# Designing a helical minibinder against ECU06_1425

The target was the ECU06_1425 protein from Microsporidia, or possibly one domain of it.

Target sequence: MESTEEINKELENKLRKLEEDIMHVIEYNNKLKEMMEGLKVEERLTLEWLLDCLNDSKKFLQKSSSMDFFI

Starting binder, 92 residues: SEEELEEELEEAIEEAIEIIEEEGSEDAEEVIELLEEIKKAKSATEAAKIAKKIHKIIKKSAKSEEAYYNAAKIIAILAKILLIILEKADNQ

Computed backbone of the complex, before any changes:
């Protein structure tokens, strides 16, 4: 059986990894927004759609983190 | 440098392929083929259109919490790939 201390460390590591993934999504979102101002119209429209997807991905990660903490 | 950007592109594409292969979804082979196409894209416009196809497929296939997490990671990798391709084009 795992000790309470080991379970707490596992949850902390899982939370840290989820927070890192969320930060990466935010970072890529910001970089894409910066580059879109220099893009042609068709490139901009396609990337705007992908930015919406990144926002959805952030929500998925946040939902997964919240569900993991509720027992 | 352009060599570093090409290496980063290869690594990002390989990372996405590994996630798709481990998940083993029924659409995995189609997504992997599209990832290989994005590596050969000659413009950010072409790459973005391919990424849009990949996104549509993985969003439709995501049906569990783990599949949502994997989809989010793949979408983040697609964003990284597009940023690399845009930087390569800017260096030319």
């Amino acid at each position: 059986m795992e000790s309470t201390e080991e379970i707490n460390k596992e949850l902390e590591n899982k939370l840290r990894k989820l927070e890192e993934d969320i930060m990466h999504v935010i970072e890529y979102n910001n970089k894409l927004k910066e580059m879109m101002e220099g893009l042609k119209v068709e490139e901009r429209l396609t990337l705007e759609w992908l930015l919406d997807c990144l926002n959805d991905s952030k929500k998925f990660l946040q939902k997964s983190s919240s569900m993991d903490f509720f027992i | 440098s352009e060599e570093e950007l090409e290496e980063e592109l290869e690594e990002a594409i390989e990372e996405a392929i590994e996630i798709i292969e481990e998940e083993g979804s029924e659409d995995a082979e189609e997504v992997i083929e599209l990832l290989e196409e994005i590596k050969k894209a000659k413009s950010a416009t072409e790459a973005a259109k391919i990424a849009k196809k990949i996104h549509k497929i993985i969003k439709k296939s995501a049906k569990s919490e783990e599949a949502y997490y994997n989809a989010a990671k793949i979408i983040a990798i697609l964003a990284k790939i597009l940023l690399i391709i845009l930087e390569k084009a800017d260096n030319q």

The site was a mostly helical surface of the target, where hydrophobic residues such as Tyr28, Leu32, Leu47, Trp49 and Phe60 lay among charged ones such as Lys17, Asp21 and Glu43. All structures and binding effects here were computed from models, and none was measured.

Each candidate carried one or more replacements in the baseline, the best binder so far. The first baseline was the starting design, which had no reliable pose on the target.

## 1. Positions 44, 69 and 79

The predicted effect of Ala44 to Asn, Tyr69 to Phe and Ala79 to Trp was detrimental. Position 44 lay in binder helix 3, the others in helix 4. Neither design docked reliably, so contacts could not explain the loss.

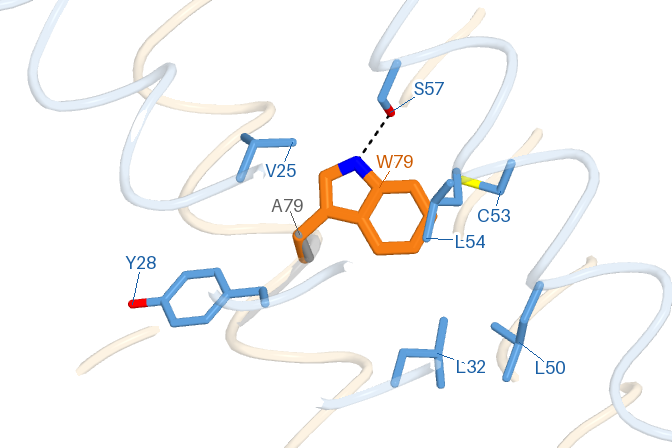
Ala79 to Trp near target Tyr28 and Leu54, with the old binder laid onto the new pose (old side chain gray, new orange, target blue). The close-ups each come from a single predicted structure, whose polar contacts are dashed; the discussion ignores those that don't recur across predictions.

## 2. Positions 44, 65 and 83

Checked in silico, Ala44 to Lys, Glu65 to Tyr and Leu83 to Trp looked like a downgrade. Even with two more aromatic side chains on helix 4, the binder's placement remained uncertain.

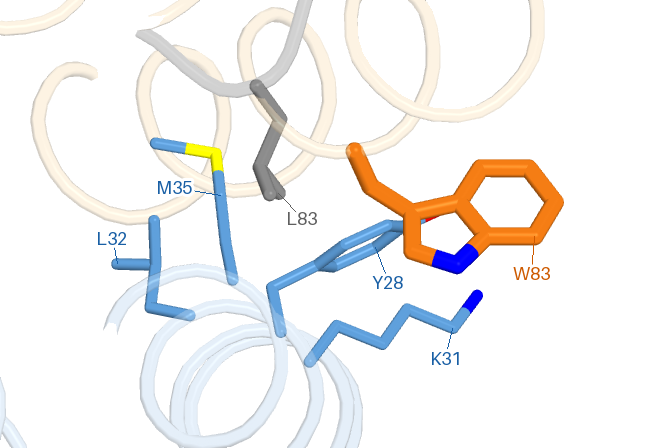
Leu83 to Trp near target Tyr28, Lys31, Leu32 and Met35.

## 3. Positions 68, 75 and 83

With Tyr68 to Ile, Ile75 to Leu and Leu83 to Ile, predicted affinity rose above the baseline. A credible pose appeared along helix 4. Ile68 rested on target Phe60, Leu75 on target Leu50, Cys53 and Leu54, and Ile83 on target Tyr28, Lys31, Leu32 and Met35. Two replacements merely exchanged isomers, suggesting that shape mattered, although none was tested alone. All three were kept.

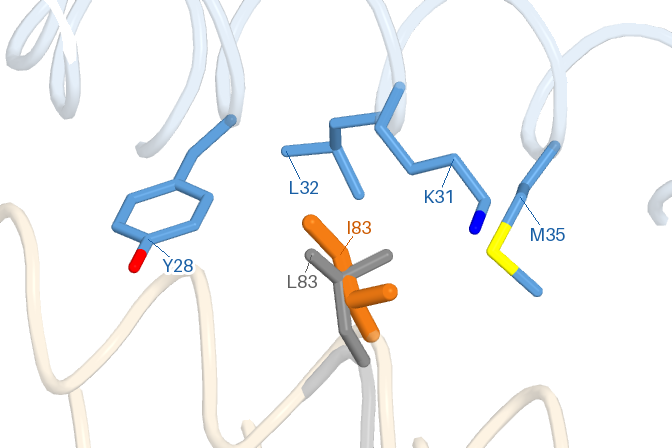
Leu83 to Ile beside target Tyr28, Lys31, Leu32 and Met35.

## 4. Positions 45, 68 and 83

Swapped into the baseline, Thr45 to Val, Ile68 to Tyr and Ile83 to Met impaired modelled binding. Thr45, in helix 3, had only grazed target Glu43 and Thr46. The pose became unreliable, plausibly because both newly packed isoleucines were gone.

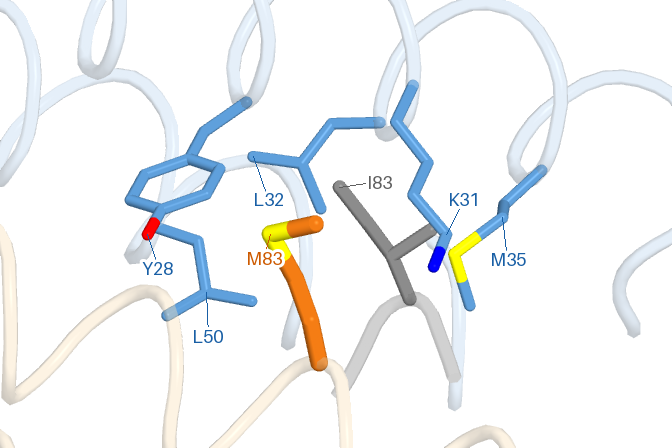
Ile83 to Met near target Tyr28, Leu32 and Met35.

## 5. Position 48

Relative to the baseline, Ala48 to Leu made the predicted interaction stronger. From helix 3, alanine had reached only target Leu47, whereas leucine also met Glu43 and Thr46, probably filling spare room. Binder Thr45 gained hydrogen bonds to target Glu43, one involving backbone, and binder Lys56 settled against target Trp49. Binder Leu75 and Leu82 lost their packing with target Leu50 and Leu47, respectively. Leu48 was carried forward.

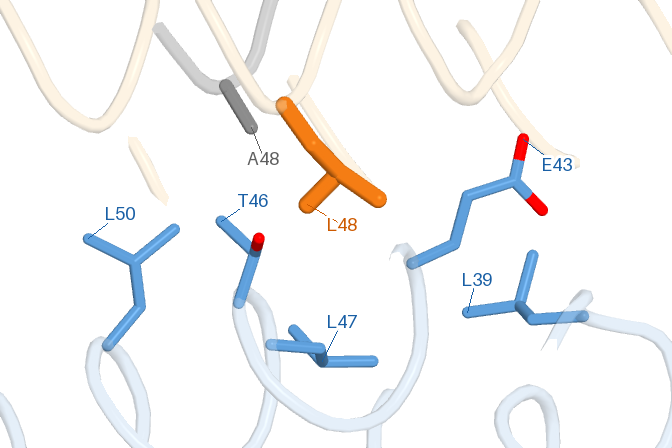
Ala48 to Leu beside target Glu43, Thr46 and Leu47.

## 6. Positions 52, 65 and 86

The computed effect of Lys52 to Ile, Glu65 to Tyr and Leu86 to Met was strongly detrimental. In helix 3, Lys52 had lain against target Thr46 and Trp49, but isoleucine kept only Trp49. In helix 4, position 86 traded target Met35 for Leu32, while position 65 stayed marginal. Either packing change could have contributed.

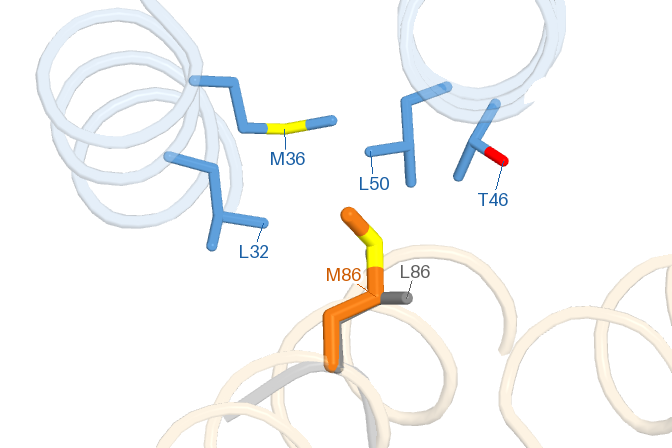
Leu86 to Met near target Leu32 and Met36, with the old binder laid onto the new pose.

## 7. Position 80

Checked in silico, Lys80 to Tyr looked like a large downgrade. Lysine had packed against target Tyr28, and with tyrosine the binder no longer docked convincingly. Aromatic rings can stack, but this spot apparently suited lysine's slender chain better.

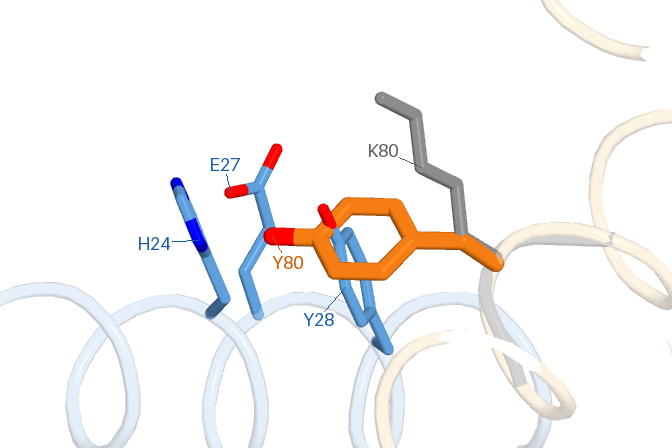
Lys80 to Tyr near target His24, Glu27 and Tyr28, with the variant laid onto the earlier pose.

## 8. Positions 48, 79 and 82

With Leu48 to Asn, Ala79 to Ile and Leu82 to Ile, predicted affinity sank far below the baseline. No dependable pose remained. Asparagine put a polar amide where leucine had covered target Leu47, and isoleucine may have crowded target Tyr28, which Ala79 already touched. Leu82 had only brushed the target.

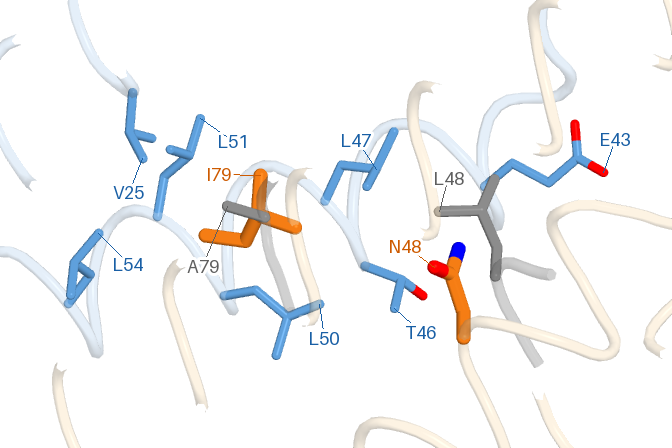
Leu48 to Asn and Ala79 to Ile, with target Val25, Glu43, Leu47 and Leu50.

## 9. Positions 72, 76 and 80

Swapped into the baseline, Ala72 to Gln, Ala76 to Val and Lys80 to Phe severely impaired modelled binding. Ala72 had packed on target Leu61, and Ala76 had skimmed target Val25, Tyr28 and Leu54. The pose became uncertain. Given candidate 7, the ring at position 80 might have been enough, leaving the other replacements hard to judge.

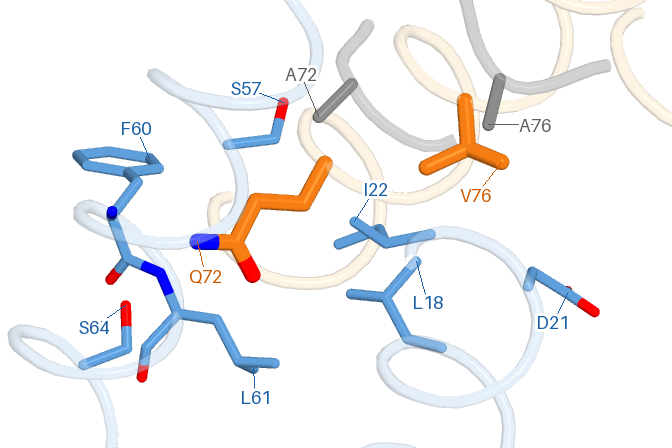
Ala72 to Gln and Ala76 to Val, with target Asp21, Ser57 and Leu61.

## 10. Position 69

Relative to the baseline, Tyr69 to Ser made the predicted interaction much weaker. Tyrosine had packed against target Leu18 and Leu61 while hydrogen bonding to Asp21. Serine only grazed target Ser64, so a hydroxyl without the ring's reach seemed insufficient. The pose shifted, bringing more of helix 3 onto target Trp49 but separating binder Thr45 from target Glu43.

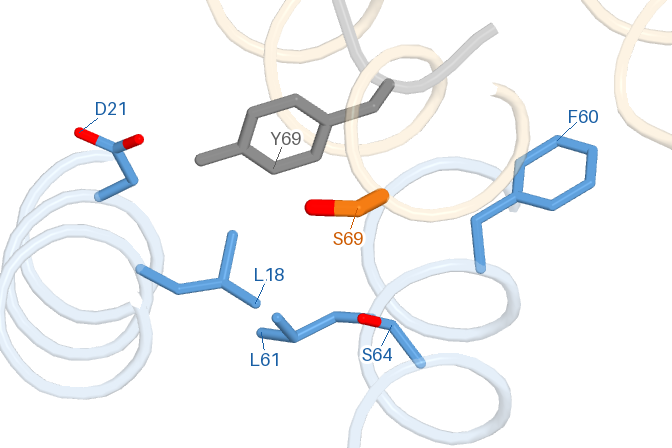
Tyr69 to Ser near target Leu18, Asp21, Leu61 and Ser64.

## 11. Positions 45, 83 and 86

The predicted effect of Thr45 to Arg, Ile83 to Tyr and Leu86 to Tyr was highly unfavorable. Arginine might have paired with target Glu43, but it replaced a threonine already hydrogen bonded there. The tyrosines may have been too bulky around target Met35. With no trustworthy pose, these causes could not be separated.

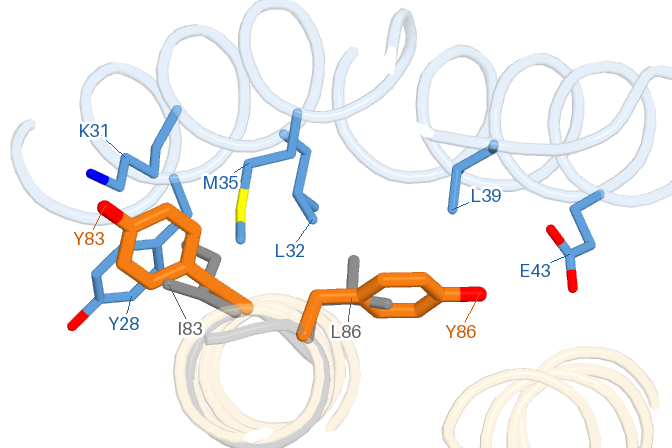
Ile83 to Tyr and Leu86 to Tyr near target Tyr28, Leu32 and Met35, with the variant laid onto the earlier pose.

## 12. Positions 52, 69 and 87

Checked in silico, Lys52 to Arg, Tyr69 to Thr and Glu87 to Gln looked like a major downgrade. The candidate lacked a reliable pose. It had given up the ring at position 69, the lysine against target Trp49, and the charge that let Glu87 form a salt bridge with target Lys31.

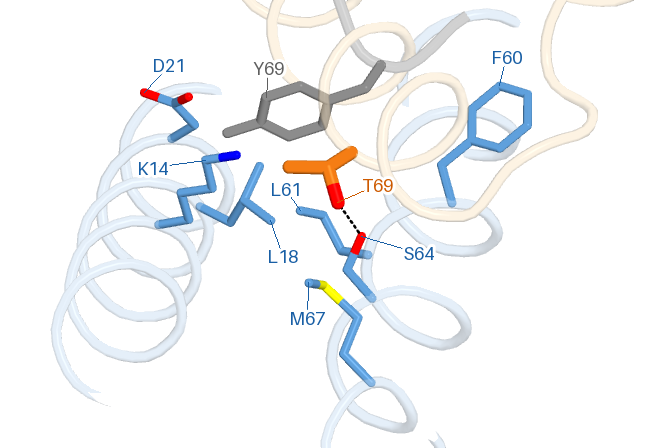
Tyr69 to Thr near target Leu18, Asp21 and Leu61.

## 13. Positions 65, 69 and 82

With Glu65 to Leu, Tyr69 to Gln and Leu82 to Asn, expected affinity fell far below the baseline. The binder docked differently: Leu65 met target Ser64 and Met67, Gln69 hydrogen bonded to target Thr4, and Asn82 touched target Trp49. These new contacts apparently could not make up for those Tyr69 had provided.

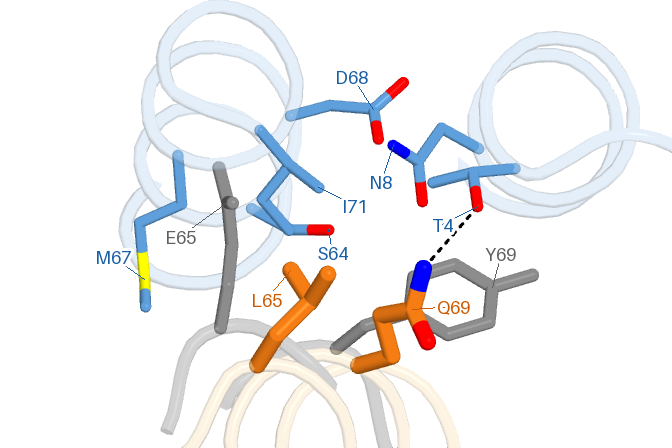
Tyr69 to Gln and Glu65 to Leu near target Thr4, Ser64 and Met67, with the old binder laid onto the new pose.

## 14. Positions 44, 51 and 80

Swapped into the baseline, Ala44 to Gln, Ala51 to Pro and Lys80 to Arg greatly impaired modelled binding. Gln44 gained a hydrogen bond to target Glu43, and Arg80 kept the contact with target Tyr28, but binder Lys56 left target Trp49. Proline cannot donate a backbone hydrogen bond, so distortion of helix 3 was a plausible, unproven cause.

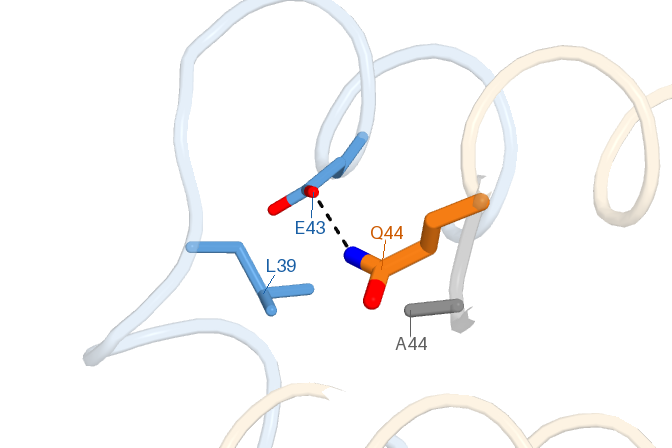
Ala44 to Gln beside target Leu39 and Glu43.

## 15. Position 52

Relative to the baseline, Lys52 to Arg made the computed interaction far weaker. The charge was conserved, yet the pose became unreliable. Arginine's broad tip may have fitted poorly where lysine lay against target Thr46 and Trp49. This replacement alone could have accounted for candidate 12's loss.

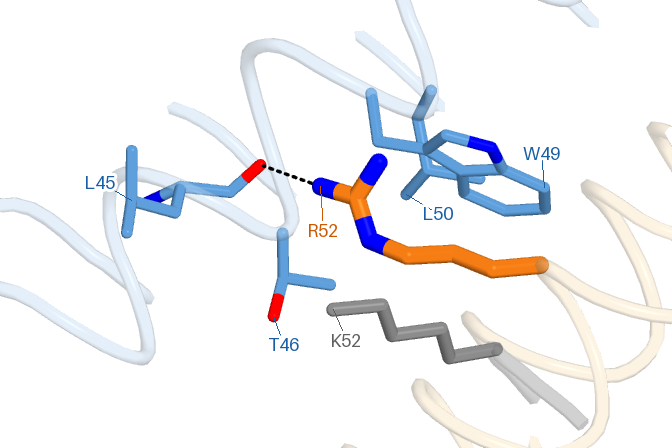
Lys52 to Arg near target Thr46 and Trp49.

## 16. Position 76

The predicted effect of Ala76 to Leu was favorable. Where alanine had scarcely reached the target, leucine packed against its Asp21, His24, Val25 and Tyr28, apparently filling a gap beside helix 4. Binder Lys73 gained a salt bridge with target Asp21, while binder Ile83 lost touch with target Met35. Leu76 entered the baseline.

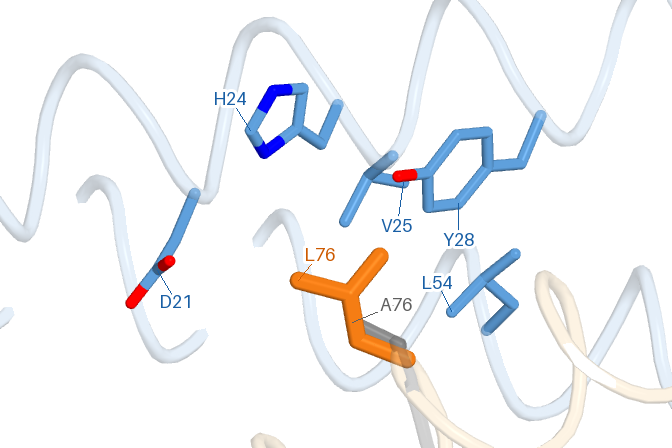
Ala76 to Leu beside target Asp21, His24, Val25 and Tyr28.

## 17. Position 41

Checked in silico, Ala41 to Val looked like a large downgrade. Neither residue at this binder loop position made steady contact with the target, so the contacts offered no explanation.

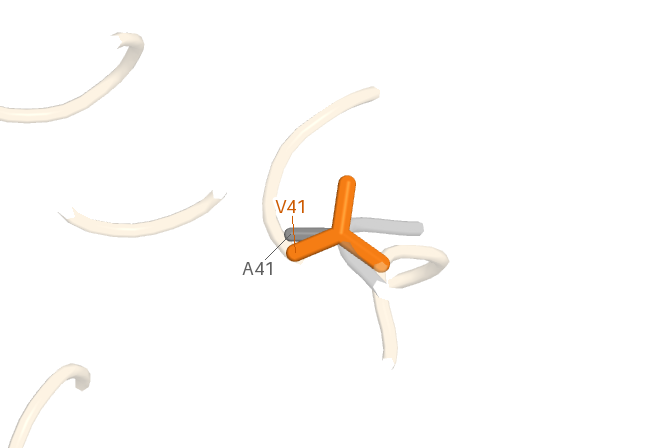
Ala41 to Val, with no target residue close enough to draw.

## 18. Positions 75, 79 and 87

With Leu75 to Val, Ala79 to Tyr and Glu87 to Thr, predicted affinity dropped far below the baseline. No convincing pose remained. Valine shortened the side chain facing target Cys53 and Leu54, tyrosine may have crowded target Tyr28, and threonine could not keep the salt bridge to target Lys31.

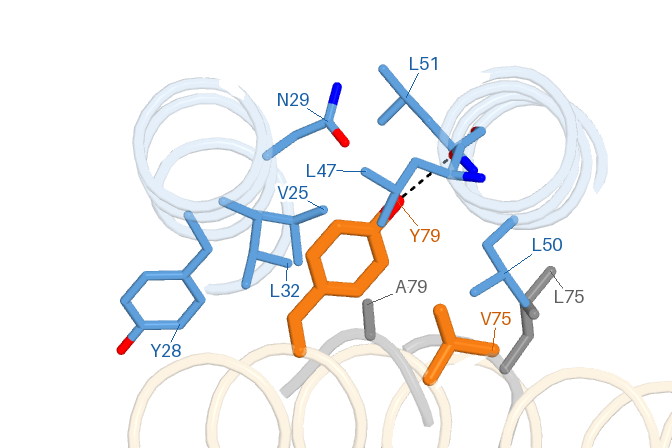
Ala79 to Tyr and Leu75 to Val, with target Val25, Tyr28, Leu32 and Leu50.

## 19. Positions 73, 76 and 89

Swapped into the baseline, Lys73 to Glu, Leu76 to Met and Ala89 to Lys boosted modelled binding. Position 73 exchanged its salt bridge with target Asp21 for one with target Lys17, despite now lying near Asp21's like charge. Met76 kept leucine's partners, and position 89 still made no steady contact. Binder Ala72 gained target Ser57, and binder Ile83 regained target Met35. All three replacements were kept, though none could be credited alone.

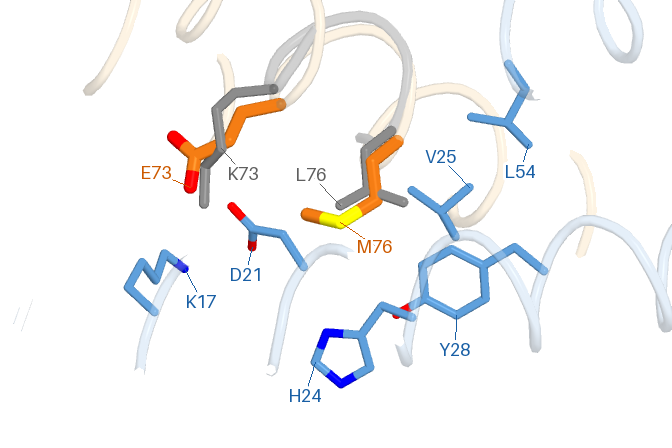
Leu76 to Met and Lys73 to Glu beside target Lys17, Asp21, His24 and Tyr28.

## What the predictions favor

Candidate 19 was the best design overall, with a well-defined modelled interface and far better predicted binding than the start.

Final binder: SEEELEEELEEAIEEAIEIIEEEGSEDAEEVIELLEEIKKAKSATEALKIAKKIHKIIKKSAKSEEAIYNAAEILMILAKILIIILEKKDNQ

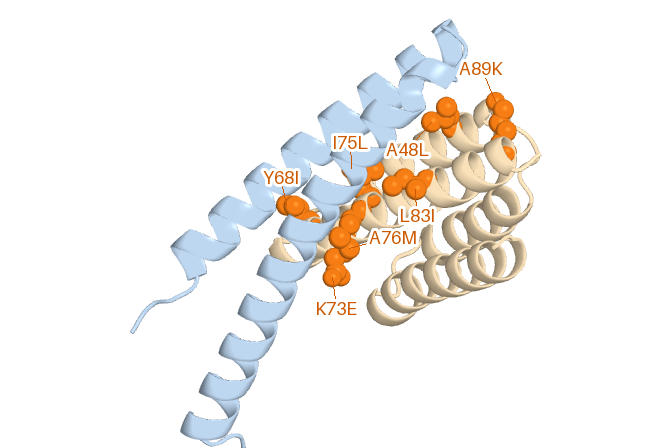
The final complex, with the target pale blue, the binder pale orange and side chains that differ from the start as orange spheres.

The predictions favored a row of aliphatic side chains on binder helix 4: Ile68 against target Phe60, Leu75 against Cys53 and Leu54, leucine or methionine at 76 against Val25 and Tyr28, and Ile83 and Leu86 around Met35. Binder Tyr69 supplied both a ring for target Leu18 and Leu61 and a hydrogen bond to Asp21. Binder Lys80 lay on target Tyr28, and position 73 could form a salt bridge with either charge.

On binder helix 3, the models favored Leu48 against target Leu47, Thr45 hydrogen bonded to target Glu43, and Lys52, His55 and Lys56 around target Trp49.

The clearest replacements to avoid, each tested alone, were arginine at binder position 52, serine at 69, tyrosine at 80 and valine at 41. Larger residues at 72 and 79, aromatics at 83 and 86, and proline at 51 were also disfavored, but only in combinations. Added bulk was best supported at 48 and 76, where an alanine seemed to leave room for a leucine.